Point mutations in a minibinder against a Methanosarcinaceae tetratricopeptide repeat protein

The target is a tetratricopeptide repeat protein from Methanosarcinaceae.

Target sequence: MGFLDSLFKKKVEGKTAEEWYALGVRENDPEKKIEYFDKVLKLKPDFAGVWNLRGLEFVVLKRYEEAIASFDKALEIRPVYPEAKYNKEDAETELRKIKASEAKAGEKGEEGTVERKET

Starting binder sequence: QSRAARLYDAFYEAGKQTGDFDFEDVARAVERYEAGEMSDAELQAYKRENPDAYRFFIGLLVVVEEARKQ

Here is the predicted structure of the unmutated complex.
Amino acid sequence: MGFLDSLFKKKVEGKTAEEWYALGVRENDPEKKIEYFDKVLKLKPDFAGVWNLRGLEFVVLKRYEEAIASFDKALEIRPVYPEAKYNKEDAETELRKIKASEAKAGEKGEEGTVERKET
Amino acid sequence: QSRAARLYDAFYEAGKQTGDFDFEDVARAVERYEAGEMSDAELQAYKRENPDAYRFFIGLLVVVEEARKQ
Repeated sequence: MGFLDSLFKKKVEGKTAEEWYALGVRENDPEKKIEYFDKVLKLKPDFAGVWNLRGLEFVVLKRYEEAIASFDKALEIRPVYPEAKYNKEDAETELRKIKASEAKAGEKGEEGTVERKET
Repeated sequence: QSRAARLYDAFYEAGKQTGDFDFEDVARAVERYEAGEMSDAELQAYKRENPDAYRFFIGLLVVVEEARKQ
């Protein structure tokens, strides 16, 4: 184990989890934030707080299924985690709204594409 | 400089890029929360009223919690 490894333990693409986290914090683009947080999670996969943050960025992008999956990971690691539980419940509410809207639109479009009269 | 100090500086610099909230208010909110001075209802209200600041709040809380494990 090298000296730098003993200070930071592990690296991905030449950076520690701390360095990737700092990049995610400084970034304003939610998609890029998620990329940086994913590097943190590759190094520290049981980092419940970063899973929660990842989920919040997916909420900003309105990618609610991916947000909920991230919050579920956070809750799996830390079962008593009110912030993540609340965030998950909010995202589930939004996903239900989207699924209801999509189901309604799909039913209207399906039979209207081909007009037919039976004889 | 400590790992916690470097991560705090990253938040400070990121906060300068926002126009919606004062970073020092976020740091103060984190301090209140860590001191047990913020109820779950107050946290939920904070999120509703300050959605962008809440993302910084959770991020800074992660740093504080990680520093305590060190």

All structures and effects on binding described here are computed predictions, and none was measured at the bench.

The first mutant carries Q17W in binder helix 1, where the glutamine only grazes target R26 and N28. It is inferior by the score to the starting design, which remains the incumbent, the best design so far and the basis for the next mutant. The model cannot place the mutant with confidence, so its contacts are unknown. A bulky indole may be a poor match for this polar edge of the site.

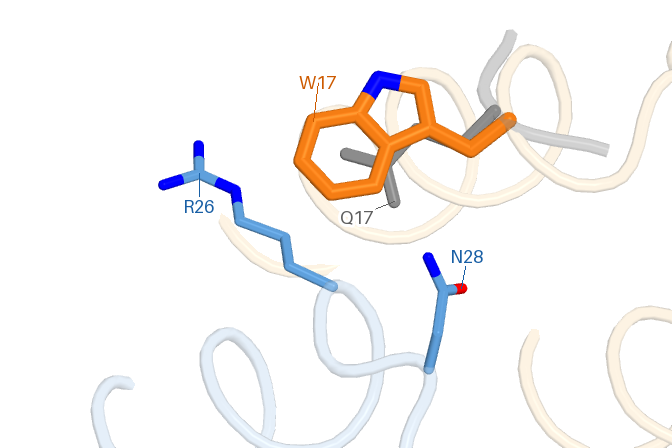
Q17W laid onto the earlier design's pose near target R26 and N28, with the old side chain gray, the new one orange and target residues blue. Dashes in these pictures mark polar contacts in a single prediction; the text follows the consensus of the predictions, so the two can differ.

In binder helix 3, Q44R replaces a glutamine that rests against target Y86. The mutation is predicted to be helpful, and this mutant becomes the incumbent. The arginine lies against the same tyrosine and gains no new partner, so the contacts do not explain the result. One possibility is that a long, positively charged side chain suits the aromatic ring better than an amide does.

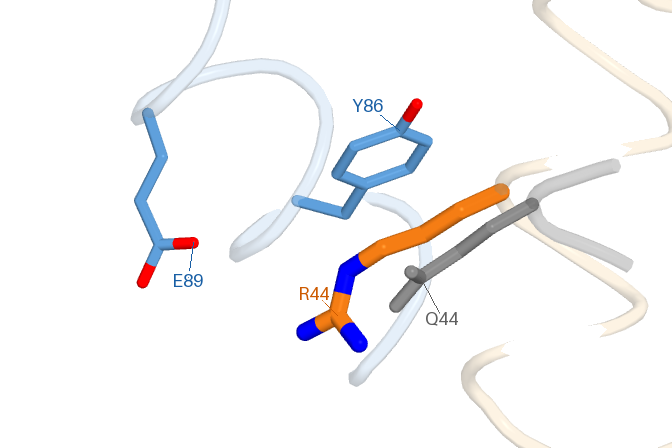
Q44R in the binder, shown with target Y86 and E89.

Y54M changes a tyrosine in binder helix 4 that contacts target L56 and N87 and forms a hydrogen bond with the latter. By the score, the mutant is far inferior to the incumbent. No reliable pose emerges. Methionine is hydrophobic but has neither the rigid ring nor the hydroxyl, which suggests that this position needs more than a greasy side chain.

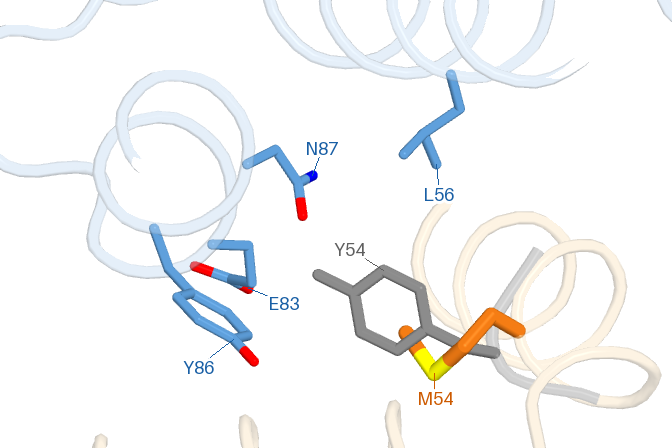
Y54M overlaid on the earlier design's pose, with target L56, E83, Y86 and N87.

Further along helix 4, binder V62 nestles against target Y21, F47 and G49. Its mutation to serine, V62S, is predicted to be harmful and is not kept. The serine still touches G49 and forms a hydrogen bond with Y21, but the F47 contact disappears, as does one between binder A10 and target R26. The new hydrogen bond probably does not repay the loss of nonpolar packing against the aromatic rings.

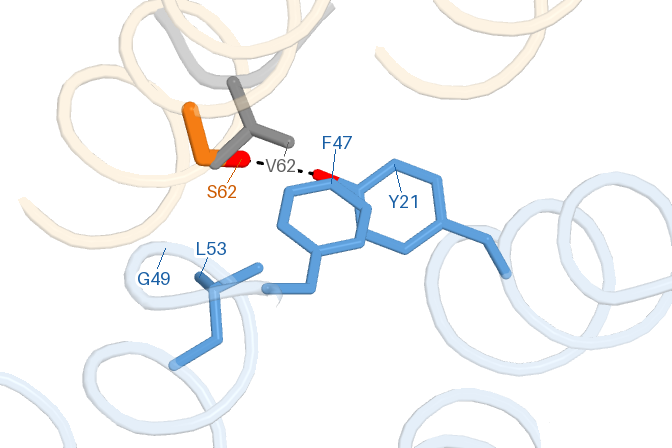
V62S in the binder, with target Y21, F47, G49 and L53.

I58R puts an arginine in binder helix 4 where isoleucine meets target L53, L56 and E83. The mutant is far inferior by the score, and the incumbent stands. Its placement on the target is uncertain. Although E83 offers an opposite charge, the likely cost of burying a charged group beside the leucines appears to outweigh any attraction.

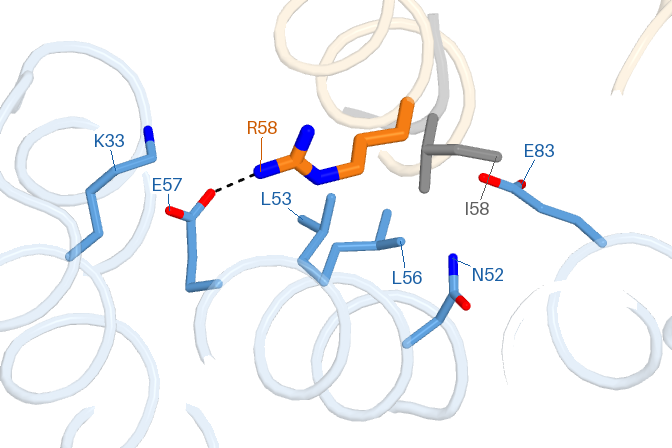
I58R in the binder, among target K33, N52, L53, L56, E57 and E83.

Binder L61, also in helix 4, makes only glancing contact with target E83, and L61Q swaps it for a polar residue of similar size. The prediction is that this is harmful, so leucine stays. The model settles on no dependable arrangement of the complex. So light a contact does little to explain the loss, and the leucine may instead help hold the binder's own helices together.

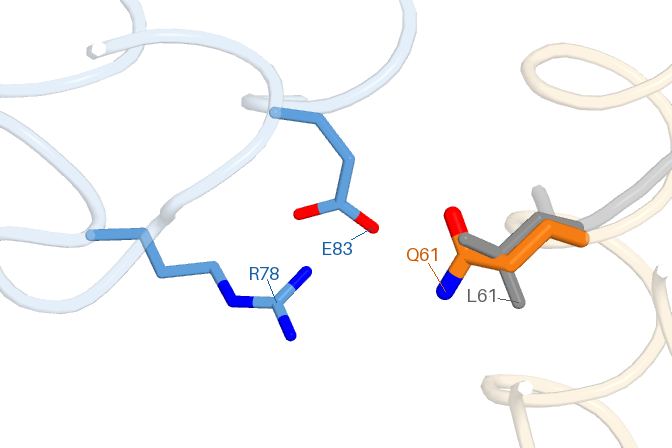
L61Q in the binder, near target R78 and E83.

L61F replaces the same leucine, at the fringe of target E83, with a larger aromatic residue. This mutant is inferior to the incumbent by the score. The phenylalanine only brushes E83 as well, so the contacts show no clear cause. Taken with L61Q, the result suggests that the size and shape of leucine matter here, and that hydrophobicity alone is insufficient.

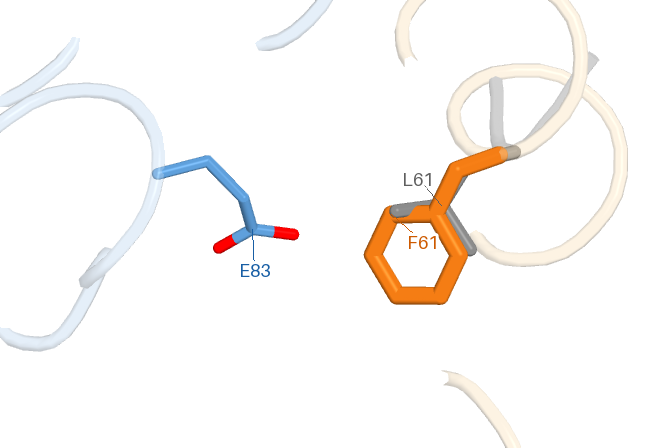
L61F in the binder, beside target E83.

R55V alters an arginine in binder helix 4 that forms a salt bridge with target E57 and lies along L56 and V60, close to the like charge of target K33. The mutation is predicted to be very harmful and is dropped. The resulting pose is too uncertain to interpret. Valine would relieve any repulsion from K33, but it cannot pair with E57 and is probably too short to reproduce the packing.

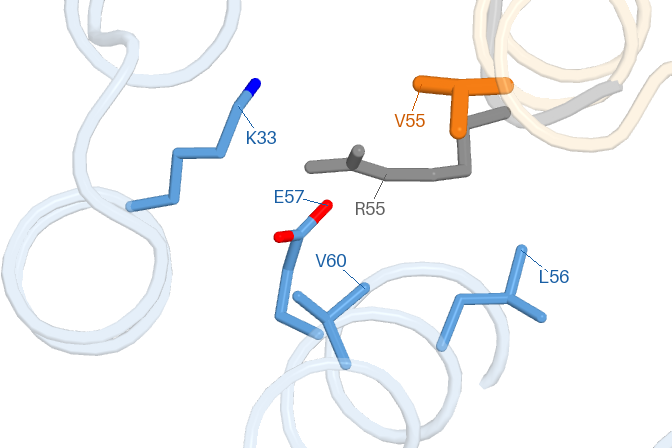
R55V superimposed on the earlier design's pose, with target K33, L56, E57 and V60.

V62M lengthens the binder side chain that sits against target Y21, F47 and G49 while keeping it nonpolar. By the score it is far inferior, and valine is retained. The model finds no convincing way to dock the mutant. Because glycine has no side chain, the binder can approach closely at G49, and the space there may fit a compact valine while leaving no room for methionine.

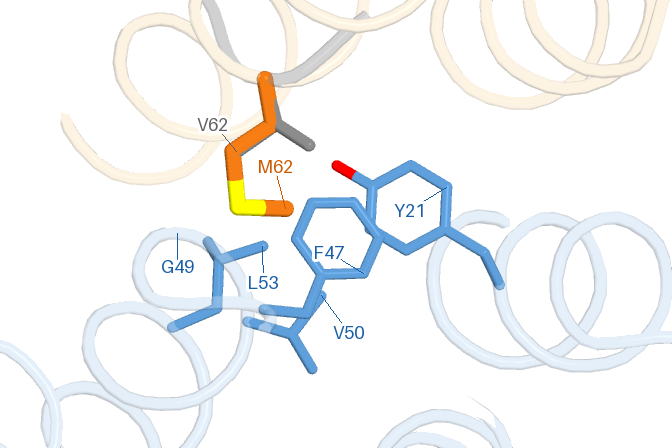
V62M laid onto the earlier design's pose, with target Y21, F47, G49, V50 and L53.

With R55S, a small polar residue replaces the binder arginine that pairs with target E57 and leans on L56 and V60. This is predicted to be strongly harmful, leaving the incumbent unchanged. No trustworthy pose is obtained. Since both serine and valine fare badly, the position seems to depend on the reach of arginine, its charge or both, and these mutants do not separate the two.

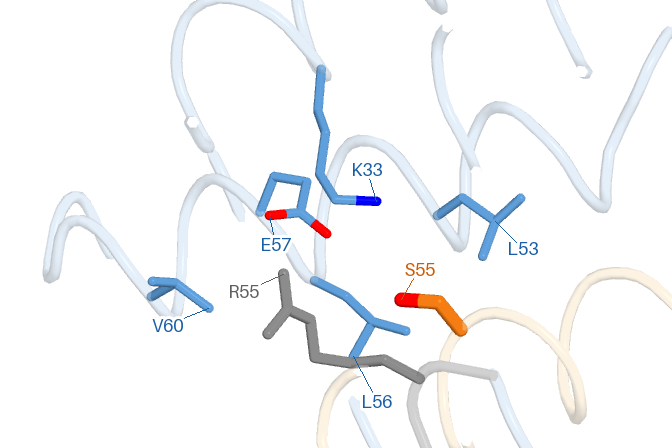
R55S in the binder, with target K33, L53, L56, E57 and V60.

E65R reverses the charge of a glutamate in binder helix 4 that forms a salt bridge with target R78. The mutant is superior by the score and becomes the incumbent, now carrying Q44R and E65R. The arginine makes a salt bridge with target E83 instead, while binder A10 loses its contact with target R26. The target offers both charges here, and E83 may be the better partner because it adjoins the central packing around binder I58.

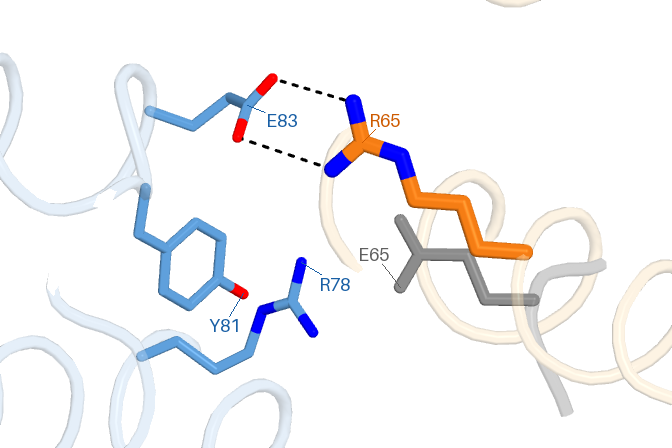
E65R in the binder, with target R78, Y81 and E83.

Y54S keeps a hydroxyl but removes the ring from the binder tyrosine that touches target L56 and hydrogen bonds to N87. The mutation is predicted to be very harmful and is discarded. The complex cannot be modelled with confidence. The serine hydroxyl probably falls short of N87, and together with Y54M this points to a need for a ring that both packs and holds a polar group at the proper distance.

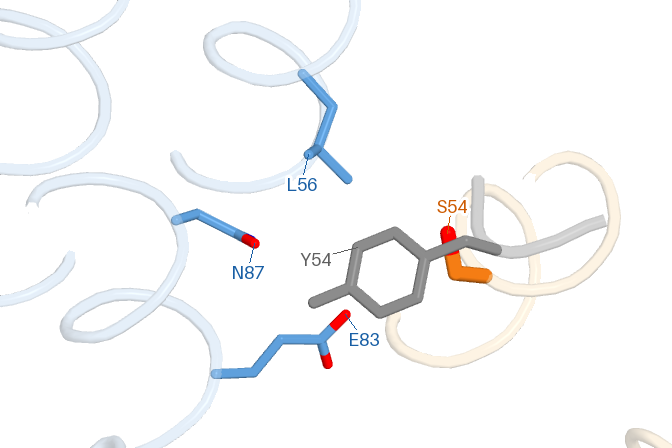
Y54S in the binder, near target L56, E83 and N87.

Near the start of binder helix 1, R3A shortens an arginine that lies against target E18 and forms a salt bridge with it. The mutation is predicted to be helpful and joins the incumbent. Alanine still touches E18 without the salt bridge, and binder V63 gains a contact with target Y21. The charge pair may be dispensable because binder R6 also pairs with E18, and alanine may favor the helix or let the binder settle a little differently.

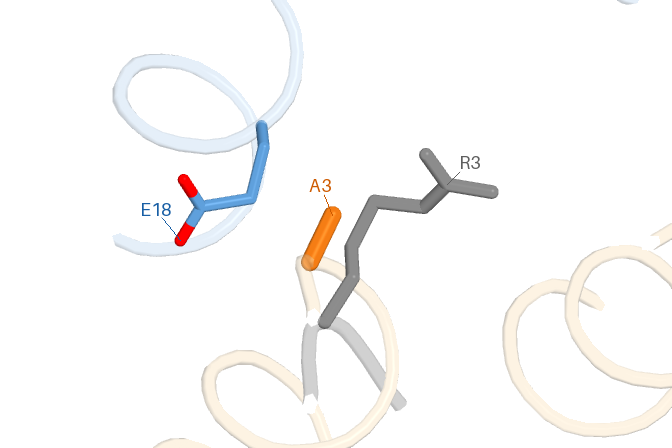
R3A in the binder, next to target E18.

F56Y adds a hydroxyl to a phenylalanine in binder helix 4 that has no consistent contact with the target. Superior by the score, this mutant takes over as the incumbent. The tyrosine forms a hydrogen bond with target K33, and binder A10 picks up contacts with target V25 and R26. The hydroxyl seems to give the ring a polar partner across the interface while preserving its role within the binder.

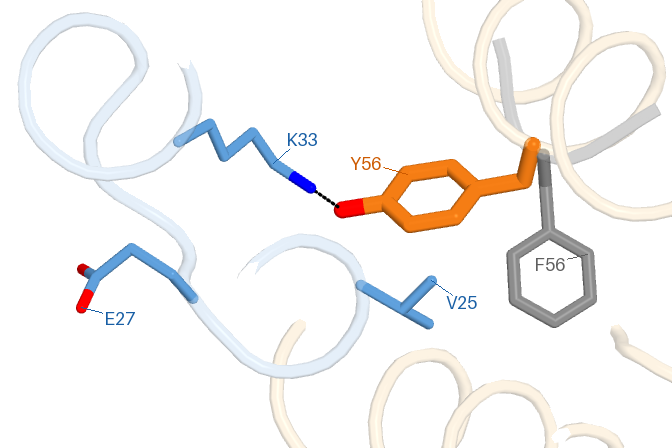
F56Y in the binder, with target V25, E27 and K33.

R65F places an aromatic ring where the binder's arginine pairs with target E83 and sits near the like charge of target R78. The mutant is far inferior by the score, so arginine stays. The phenylalanine rests against R78 and binder L43 gains a contact with E83, but the salt bridge is gone. Binder Y56 also loses its hydrogen bond to target K33, and binder A10 parts from target V25 and R26. These distant losses suggest that a charge pair at position 65 helps seat the whole binder.

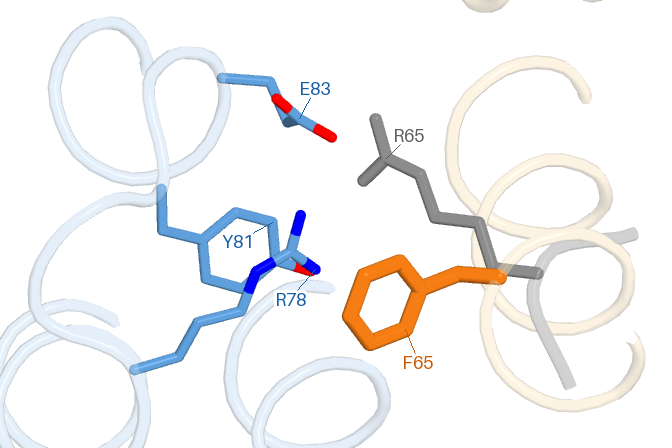
R65F in the binder, with target R78, Y81 and E83.

In binder helix 1, A14L enlarges an alanine that touches target V25. The mutation is predicted to be harmful and is not carried forward. Leucine reaches both V25 and R26 of the target, but binder A10, one turn away, loses its contacts with target A22, V25 and R26. The larger side chain probably props the helix away from the surface.

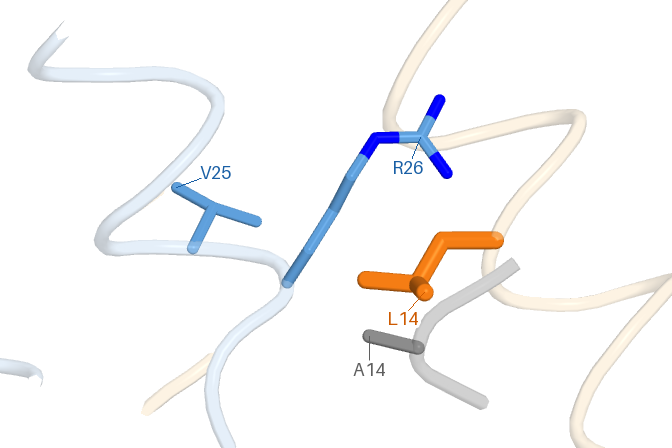
A14L in the binder, beside target V25 and R26.

The best design overall carries R3A, Q44R, F56Y and E65R. It is far superior to the starting design by the score, and its interface is predicted with confidence.

Final binder sequence: QSAAARLYDAFYEAGKQTGDFDFEDVARAVERYEAGEMSDAELRAYKRENPDAYRYFIGLLVVVREARKQ

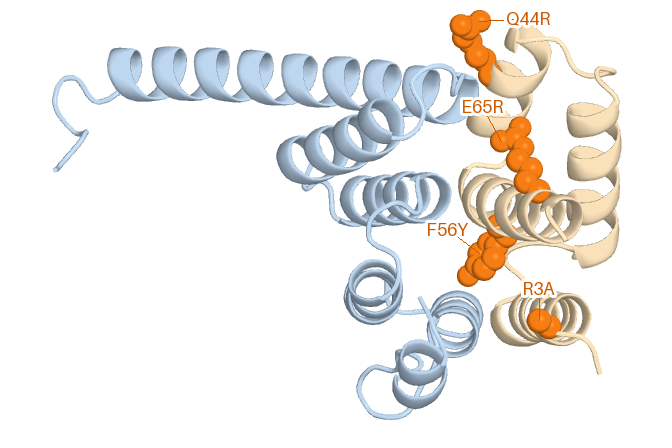
The whole final complex, with the target pale blue, the binder pale orange and the side chains that differ from the start as orange spheres.

The predictions favor an interface centered on binder helix 4. They call for tyrosine at position 54 against target L56 and N87, arginine at 55 reaching target E57, a hydrophobic residue such as isoleucine at 58 against target L53 and L56, and a compact valine at 62 against target Y21, F47 and G49. Around this core they prefer tyrosine at 56 to hydrogen bond with target K33, leucine at 61, and arginine at 65 to pair with target E83.

In binder helix 3, arginine is favored over glutamine at 44, beside target Y86. Binder K47 contacts target Y86, N87 and D90, although no mutant tests it. In helix 1, alanine is preferred at 3 and 14, while the untested binder L7, A10 and F11 cover the target surface around Y21, A22 and V25.

The predictions argue against shortening binder residue 55, removing the ring at 54, putting a positive charge at 58, making 62 longer or polar, using an uncharged ring at 65, and adding bulk at 14, 17 or 61. Salt bridges are best judged individually, since in these models the one at position 3 is expendable, the one at 65 does better with a different partner, and both mutations that remove the one at 55 are very harmful.